A tyrosine on a helix of the fatty acid metabolism regulator protein stood out in the modelled binding site, with the first helix of a 92-residue minibinder gathered around its ring. Every structure and outcome described here was computed, not measured.

Target sequence: MSKGENTRNYIIKKSAELFNQRGYAGSSLSDITEATGIKRGGIYRHFACKDEIALEAYDYAVGIVNEKFTEAVSEQQSAIDKILALFKVYEQVVENPPFIGGCPVLNTAIESDDTHPELRKKAQQSIERMLQYIKGILYQGIQNGELKPNIDTDALATFIFSTLEGGIMLSKLEGNNRHMQFNIENISKYLEQFSS

Starting binder: SDLQALKNEYQYYVFQAAYIGEALYQPILKGNGKLITLEDVLKKVEAFIDKLKDRISSDDSDLDDDDREELRELLEQAEELREKIKEEIREQ

The predicted pose of the binder on its target:
């Protein structure tokens, strides 16, 4: 990997960490230069504007979280345990989030709703991919005989995803993981009704 | 319902065909611990098509005309998926 490619990736990484903690609108190009130690001219060698950085930083942050989901899911055998593994990635979201600042999809969706069409579009695509991922786990469970075959998978996936994001939001806001723990316990019990 | 179960099975094959090449989805695509191929999915879809045809032609009194029409629609969708998968295999 060339020296310029390493520098570009470093800018993306540091910007992703900055944006996921302070928001896109709350972070300036000067904040990026401070976070990276790279002058404006060096930033502009790689990127035309802050918006370009923000789009690639979003993809980087989501990519890190998706890798942790994949790792956690791969360690599990049953469909229900795979669903619970998604929650467990965020079990200690206050002190040990999978990416600094919490869920980049949630943070970006809420901020960009009013202000950034391209980031909003990326967040929408990420949500759709995550809903498909959850439904894929449910389909596998159904096919393997673990889950009842007539589940409304759209409805269940929506509830699972909403419960995950709600737990993240409440726990971060309170500074305490207890709401995520409540959601893990309750989703585990709720999913039992769908076992074959 | 029985119809919802068949729709879920169809959606599983759509999911497998759509994501078979994506590393993030591999933990939920594998069958029996082995990598699944488009040829594996095609075989399942062909068996599923036969299952739908048998279901449509059955004398099951629990199926009304609306149920049979929904099954025919699902059969058409499964046949379209079969052809899409065959095309993807040919392009590999």
């Amino acid at each position: 990997m060339s020296k310029g490619e390493n520098t570009r990736n470093y800018i993306i990484k540091k910007s992703a960490e900055l944006f996921n903690q302070r928001g896109y609108a709350g972070s300036s190009l000067s904040d990026i230069t401070e976070a990276t130690g790279i002058k404006r001219g060096g930033i502009y060698r790689h990127f035309a504007c802050k918006d370009e950085i923000a789009l690639e930083a979003y993809d980087y942050a989501v990519g890190i979280v998706n890798e942790k989901f994949t790792e956690a899911v791969s360690e599990q055998q049953s469909a229900i345990d795979k669903i619970l593994a998604l929650f467990k990635v965020y079990e200690q979201v206050v002190e040990n989030p999978p990416f600094i600042g919490g869920c980049p999809v949630l943070n970006t969706a809420i901020e960009s709703d009013d202000t950034h069409p391209e980031l909003r579009k990326k967040a929408q695509q990420s949500i759709e991919r995550m809903l498909q991922y959850i439904k894929g786990i449910l389909y596998q469970g159904i096919q393997n005989g673990e889950l009842k075959p007539n589940i409304d998978t759209d409805a269940l996936a929506t509830f699972i995803f909403s419960t995950l994001e709600g737990g993240i939001m409440l726990s971060k806001l309170e500074g305490n993981n207890r709401h995520m723990q409540f959601n893990i316990e309750n989703i585990s019990k709720y999913l039992e009704q769908f076992s074959s | 319902s029985d119809l919802q179960a068949l729709k879920n099975e169809y959606q599983y094959y759509v999911f497998q065909a759509a994501y078979i090449g994506e590393a993030l989805y591999q933990p939920i695509l594998k069958g029996n611990g082995k990598l699944i191929t488009l040829e594996d999915v095609l075989k399942k879809v062909e068996a599923f098509i036969d299952k739908l045809k048998d279901r449509i032609s059955s004398d099951d009194s629990d199926l009304d005309d609306d149920d049979r029409e929904e099954l025919r629609e699902l059969l058409e969708q499964a046949e379209e998926l079969r052809e899409k998968i065959k095309e993807e295999i040919r392009e590999q």

Each variant made replacements in the binder and was compared with the template, the best design up to that point.

With F to A at position 15 and L to R at position 24, binding was predicted to be far poorer. In the template, F15 on helix 1 lay against target G136 and Y139, and L24 on helix 2 against target N66. The variant could not be placed reliably, so lost aromatic packing and added charge were both only possible causes.

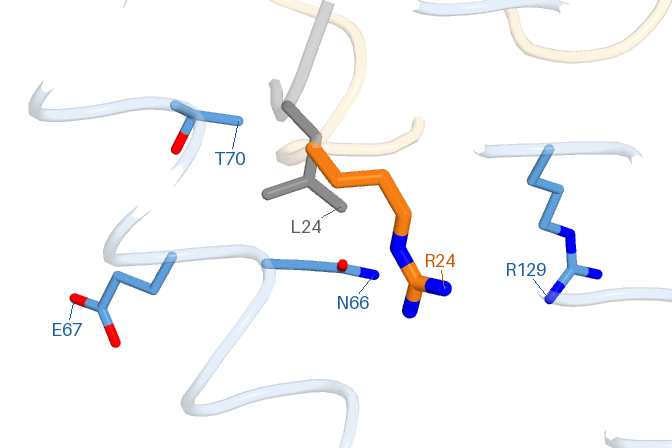
L to R at position 24, with the old side chain gray, the new one orange, and target N66, E67, T70 and R129 blue. Throughout, dashed lines are the polar contacts of just the one model drawn; the text counts only contacts that most of the models share.

The model said that A to Y at position 5 with Y to F at position 12 weakened the interface. On helix 1, A5 had touched target P149, and Y12 target Y139, Q140 and Q143. No dependable complex emerged to distinguish crowding at the proline from loss of the hydroxyl.

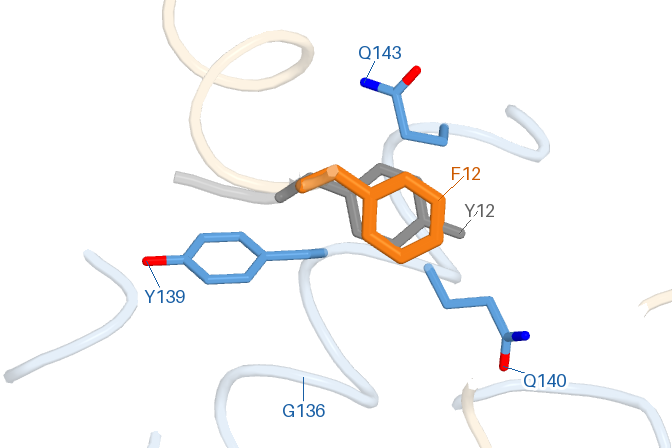
Y to F at position 12, beside target Y139, Q140 and Q143.

Introducing Y to K at position 25 and K to R at position 30 gave much looser predicted binding. Y25 on helix 2 had rested on target Y133 and hydrogen-bonded to the backbone of target R129, while the backbone of loop residue K30 bonded to target Q140. Lysine probably could not fill both of the tyrosine's roles, though the new arrangement was uncertain.

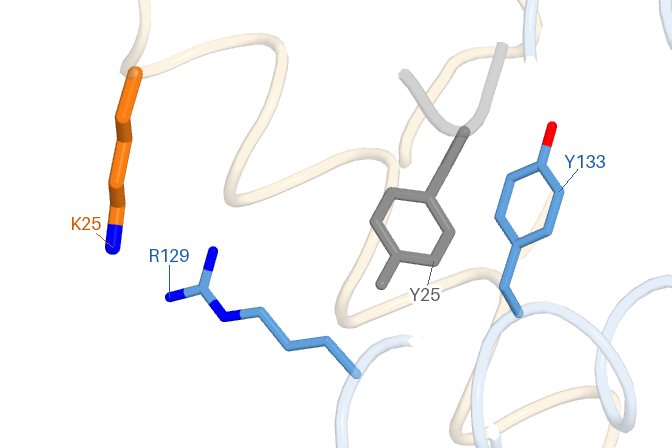
Y to K at position 25, overlaid on the template's pose near target R129 and Y133.

A to S at position 5 with I to F at position 28 was neutral for computed binding. Serine added a hydrogen bond to the backbone of target P149, and phenylalanine on helix 2 kept isoleucine's contacts with target Y133, G136 and I137. Gains and losses elsewhere may have cancelled out, and neither replacement was kept.

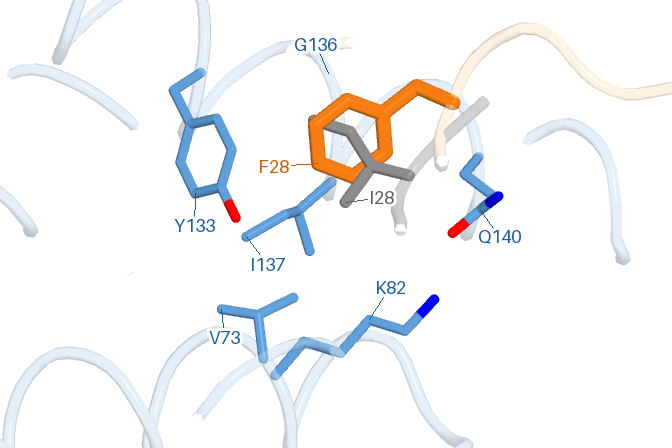
I to F at position 28, among target Y133, G136 and I137.

S to A at position 1 with I to V at position 28 gave a binder likely on par with the template, which stayed in place. Position 1 gave up only a glancing touch on target N150. The smaller valine lost target G136 but still met Y133 and I137, and its backbone bonded to target Q140.

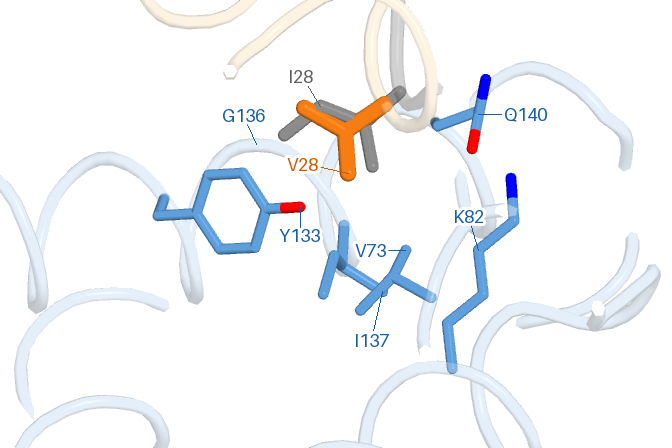
I to V at position 28, near target Y133, I137 and Q140.

With K to A at position 43, binding was expected to be comparable, and the template was retained. Neither side chain at this helix 3 position engaged the target consistently.

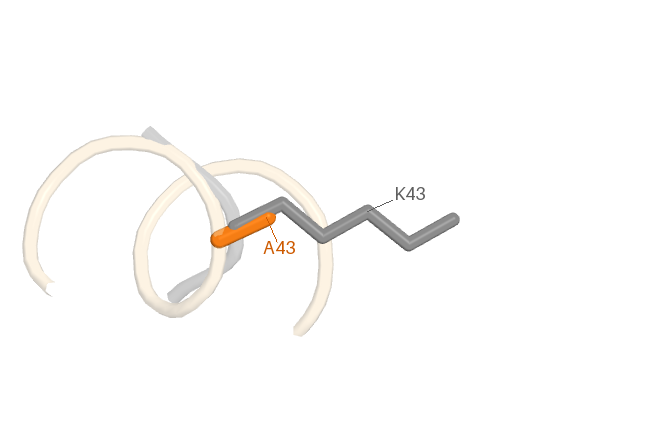
K to A at position 43, with no target residue close enough to draw.

According to the model, Q to K at position 26 strengthened the interface, and this variant became the template. Neither residue at this helix 2 position held a lasting target contact. Nearby, however, the backbone of binder L24 gained a hydrogen bond to target Y133, and binder P27 reached target V73. The effect may have been indirect, although the V73 contact had also appeared in neutral variants.

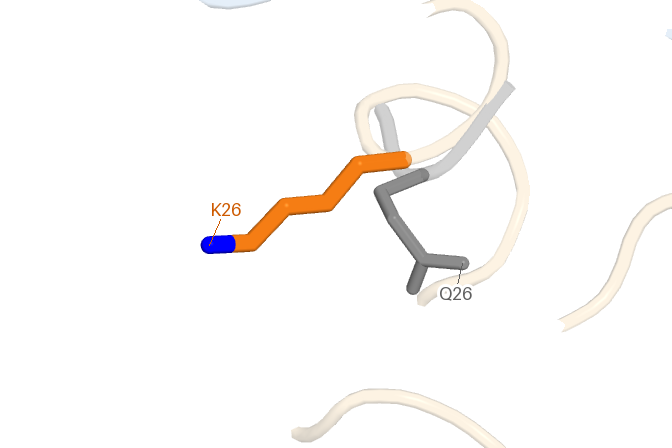
Q to K at position 26, with no target residue in drawing range.

Introducing Q to W at position 11 and I to H at position 28 produced much looser modelled binding. Tryptophan on helix 1 leaned on target Y139, as glutamine had. Histidine kept isoleucine's partners and bonded to the backbone of target Y133, but binder L24 lost its bond to that residue. A polar ring may have suited this greasy patch poorly, though tryptophan could also have been responsible.

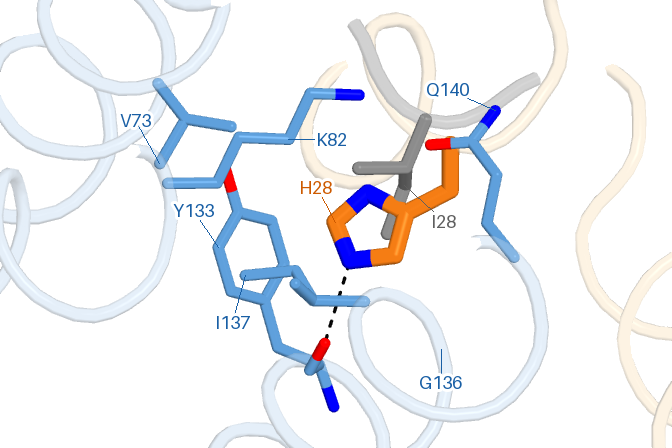
I to H at position 28, among target Y133, G136 and I137.

Q to M at position 11 with G to V at position 31 was favorable for predicted binding, and both were carried forward. Methionine kept the contact with target Y139, perhaps matching its ring better than a polar amide did. Loop position 31 had no stable target contact before or after, but its contribution could not be separated.

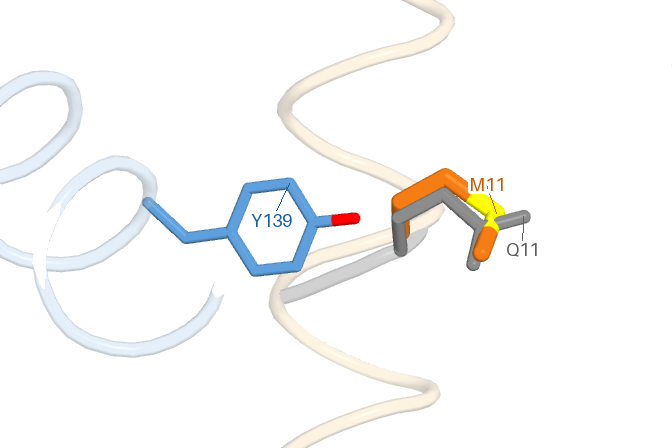
Q to M at position 11, against target Y139.

N to V at position 32 likely made a far poorer binder than the template. This loop asparagine had no regular partner on the target, and the variant had no trustworthy placement, so contacts did not explain the result. Asparagine can adopt backbone angles that branched valine resists, and the loop may have needed them.

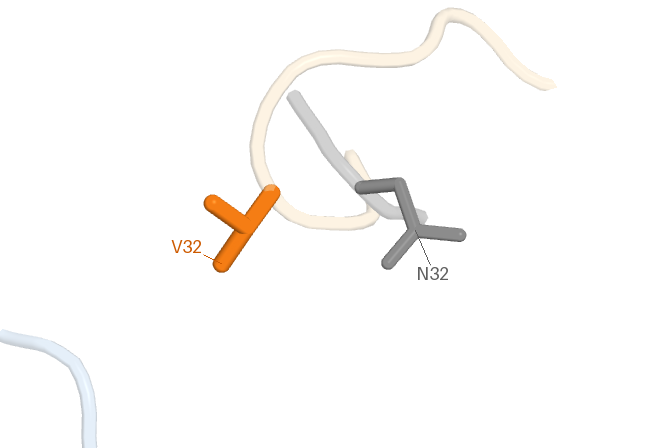
N to V at position 32, with no target residue near enough to show.

With Q to R at position 4 and P to E at position 27, binding was predicted to be better, and both entered the template. On helix 1, glutamine had touched only target N150, whereas arginine also reached I151 and formed a salt bridge with D152 in the same target loop. Glutamate on helix 2 kept target S74 but gave up proline's contacts with T70, V73 and K82. Binder L24 lost its backbone bond to target T70 and settled against Y133, while binder Y25 met target Q132. The new charge pair was a plausible, unisolated cause of the gain.

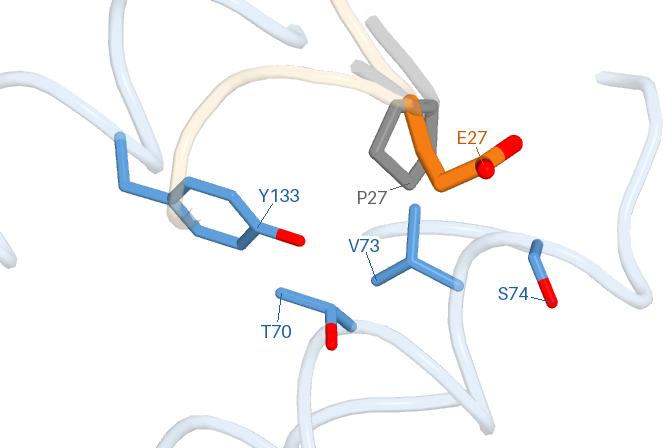
P to E at position 27, near target T70, V73 and S74.

The model said that L to R at position 24 with N to V at position 32 greatly weakened the interface. Leucine had lain against target N66 and Y133, and no reliable structure showed what arginine did there. The loop replacement, already damaging alone, might have sufficed.

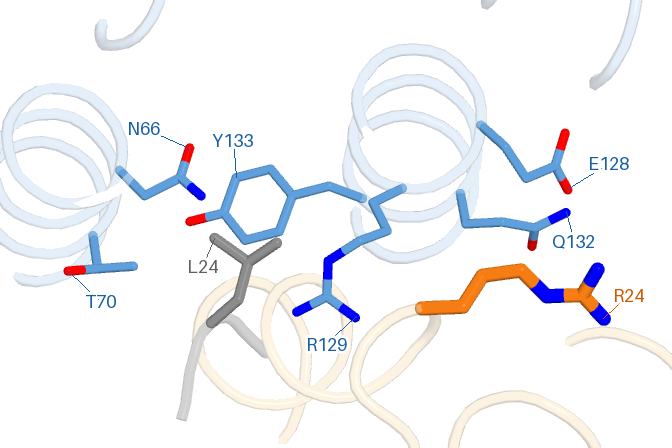
L to R at position 24, overlaid on the template's pose near target N66, R129 and Y133.

Introducing L to R at position 24 with S to L at position 61 gave looser computed binding. Arginine kept both of leucine's partners and added a hydrogen bond to target N66, but binder Y25 lost target Q132. Loop position 61 had no persistent target contact in either form. Positive charge near target R129 may have cost more than the new bond returned.

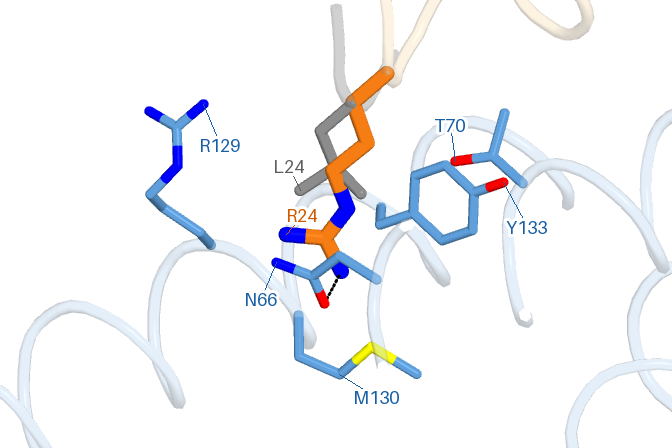
L to R at position 24, beside target N66, R129 and Y133.

N to V at position 32, made alone on the current template, was strongly unfavorable for predicted binding. Again there was no steady target contact to lose and no dependable complex, consistent with a role in shaping the binder's loop.

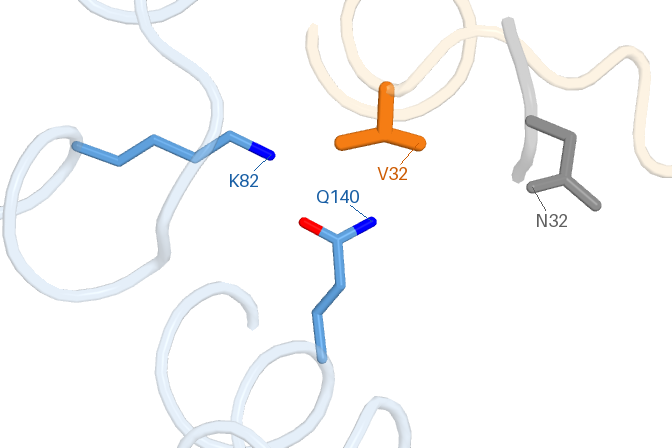
N to V at position 32, overlaid on the template's pose near target K82 and Q140.

L to R at position 24 with K to A at position 30 likely gave a far poorer binder than the template. Arginine bonded to target N66 but left Y133, and alanine only grazed target Q140, where lysine's backbone had made a hydrogen bond. Binder Y19 and Y25 both lost target Q132, and Y25 its bond to target R129. A new backbone bond from binder E27 to target K82 apparently did not compensate.

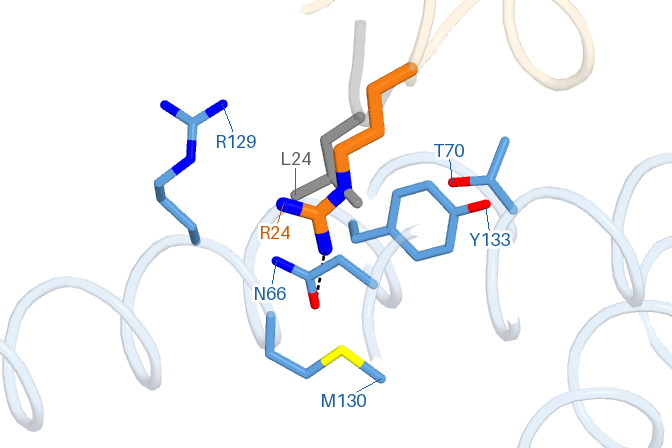
L to R at position 24, near target N66, T70 and Y133.

The best design carried R4, M11, K26, E27 and V31. Its interface was confidently modelled, and it was predicted to bind far better than the starting binder.

Final binder: SDLRALKNEYMYYVFQAAYIGEALYKEILKVNGKLITLEDVLKKVEAFIDKLKDRISSDDSDLDDDDREELRELLEQAEELREKIKEEIREQ

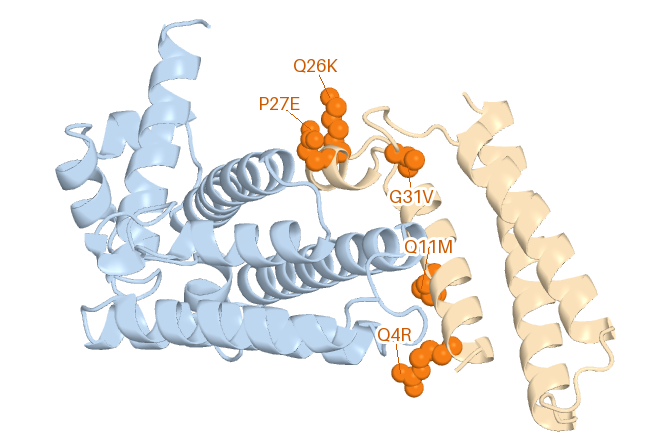
The final complex, with the target pale blue, the binder pale orange and the replaced side chains as orange spheres.

On binder helix 1, the predictions favored arginine at position 4 beside target D152, and methionine at 11 with aromatics at 12 and 15 around target Y139. A small residue at 5 faced target P149, and binder N8 bonded to that loop's backbone. On helix 2, they favored leucine at 24, tyrosine at 25 and a nonpolar residue at 28 around target Y133, along with lysine at 26. In the flanking loops, binder E22 paired with target R129, and the backbone of binder K30 with target Q140. The clearest replacement to avoid was valine at 32. Arginine at 24, lysine at 25 and histidine at 28 also looked unfavorable, although each was tested only alongside another replacement.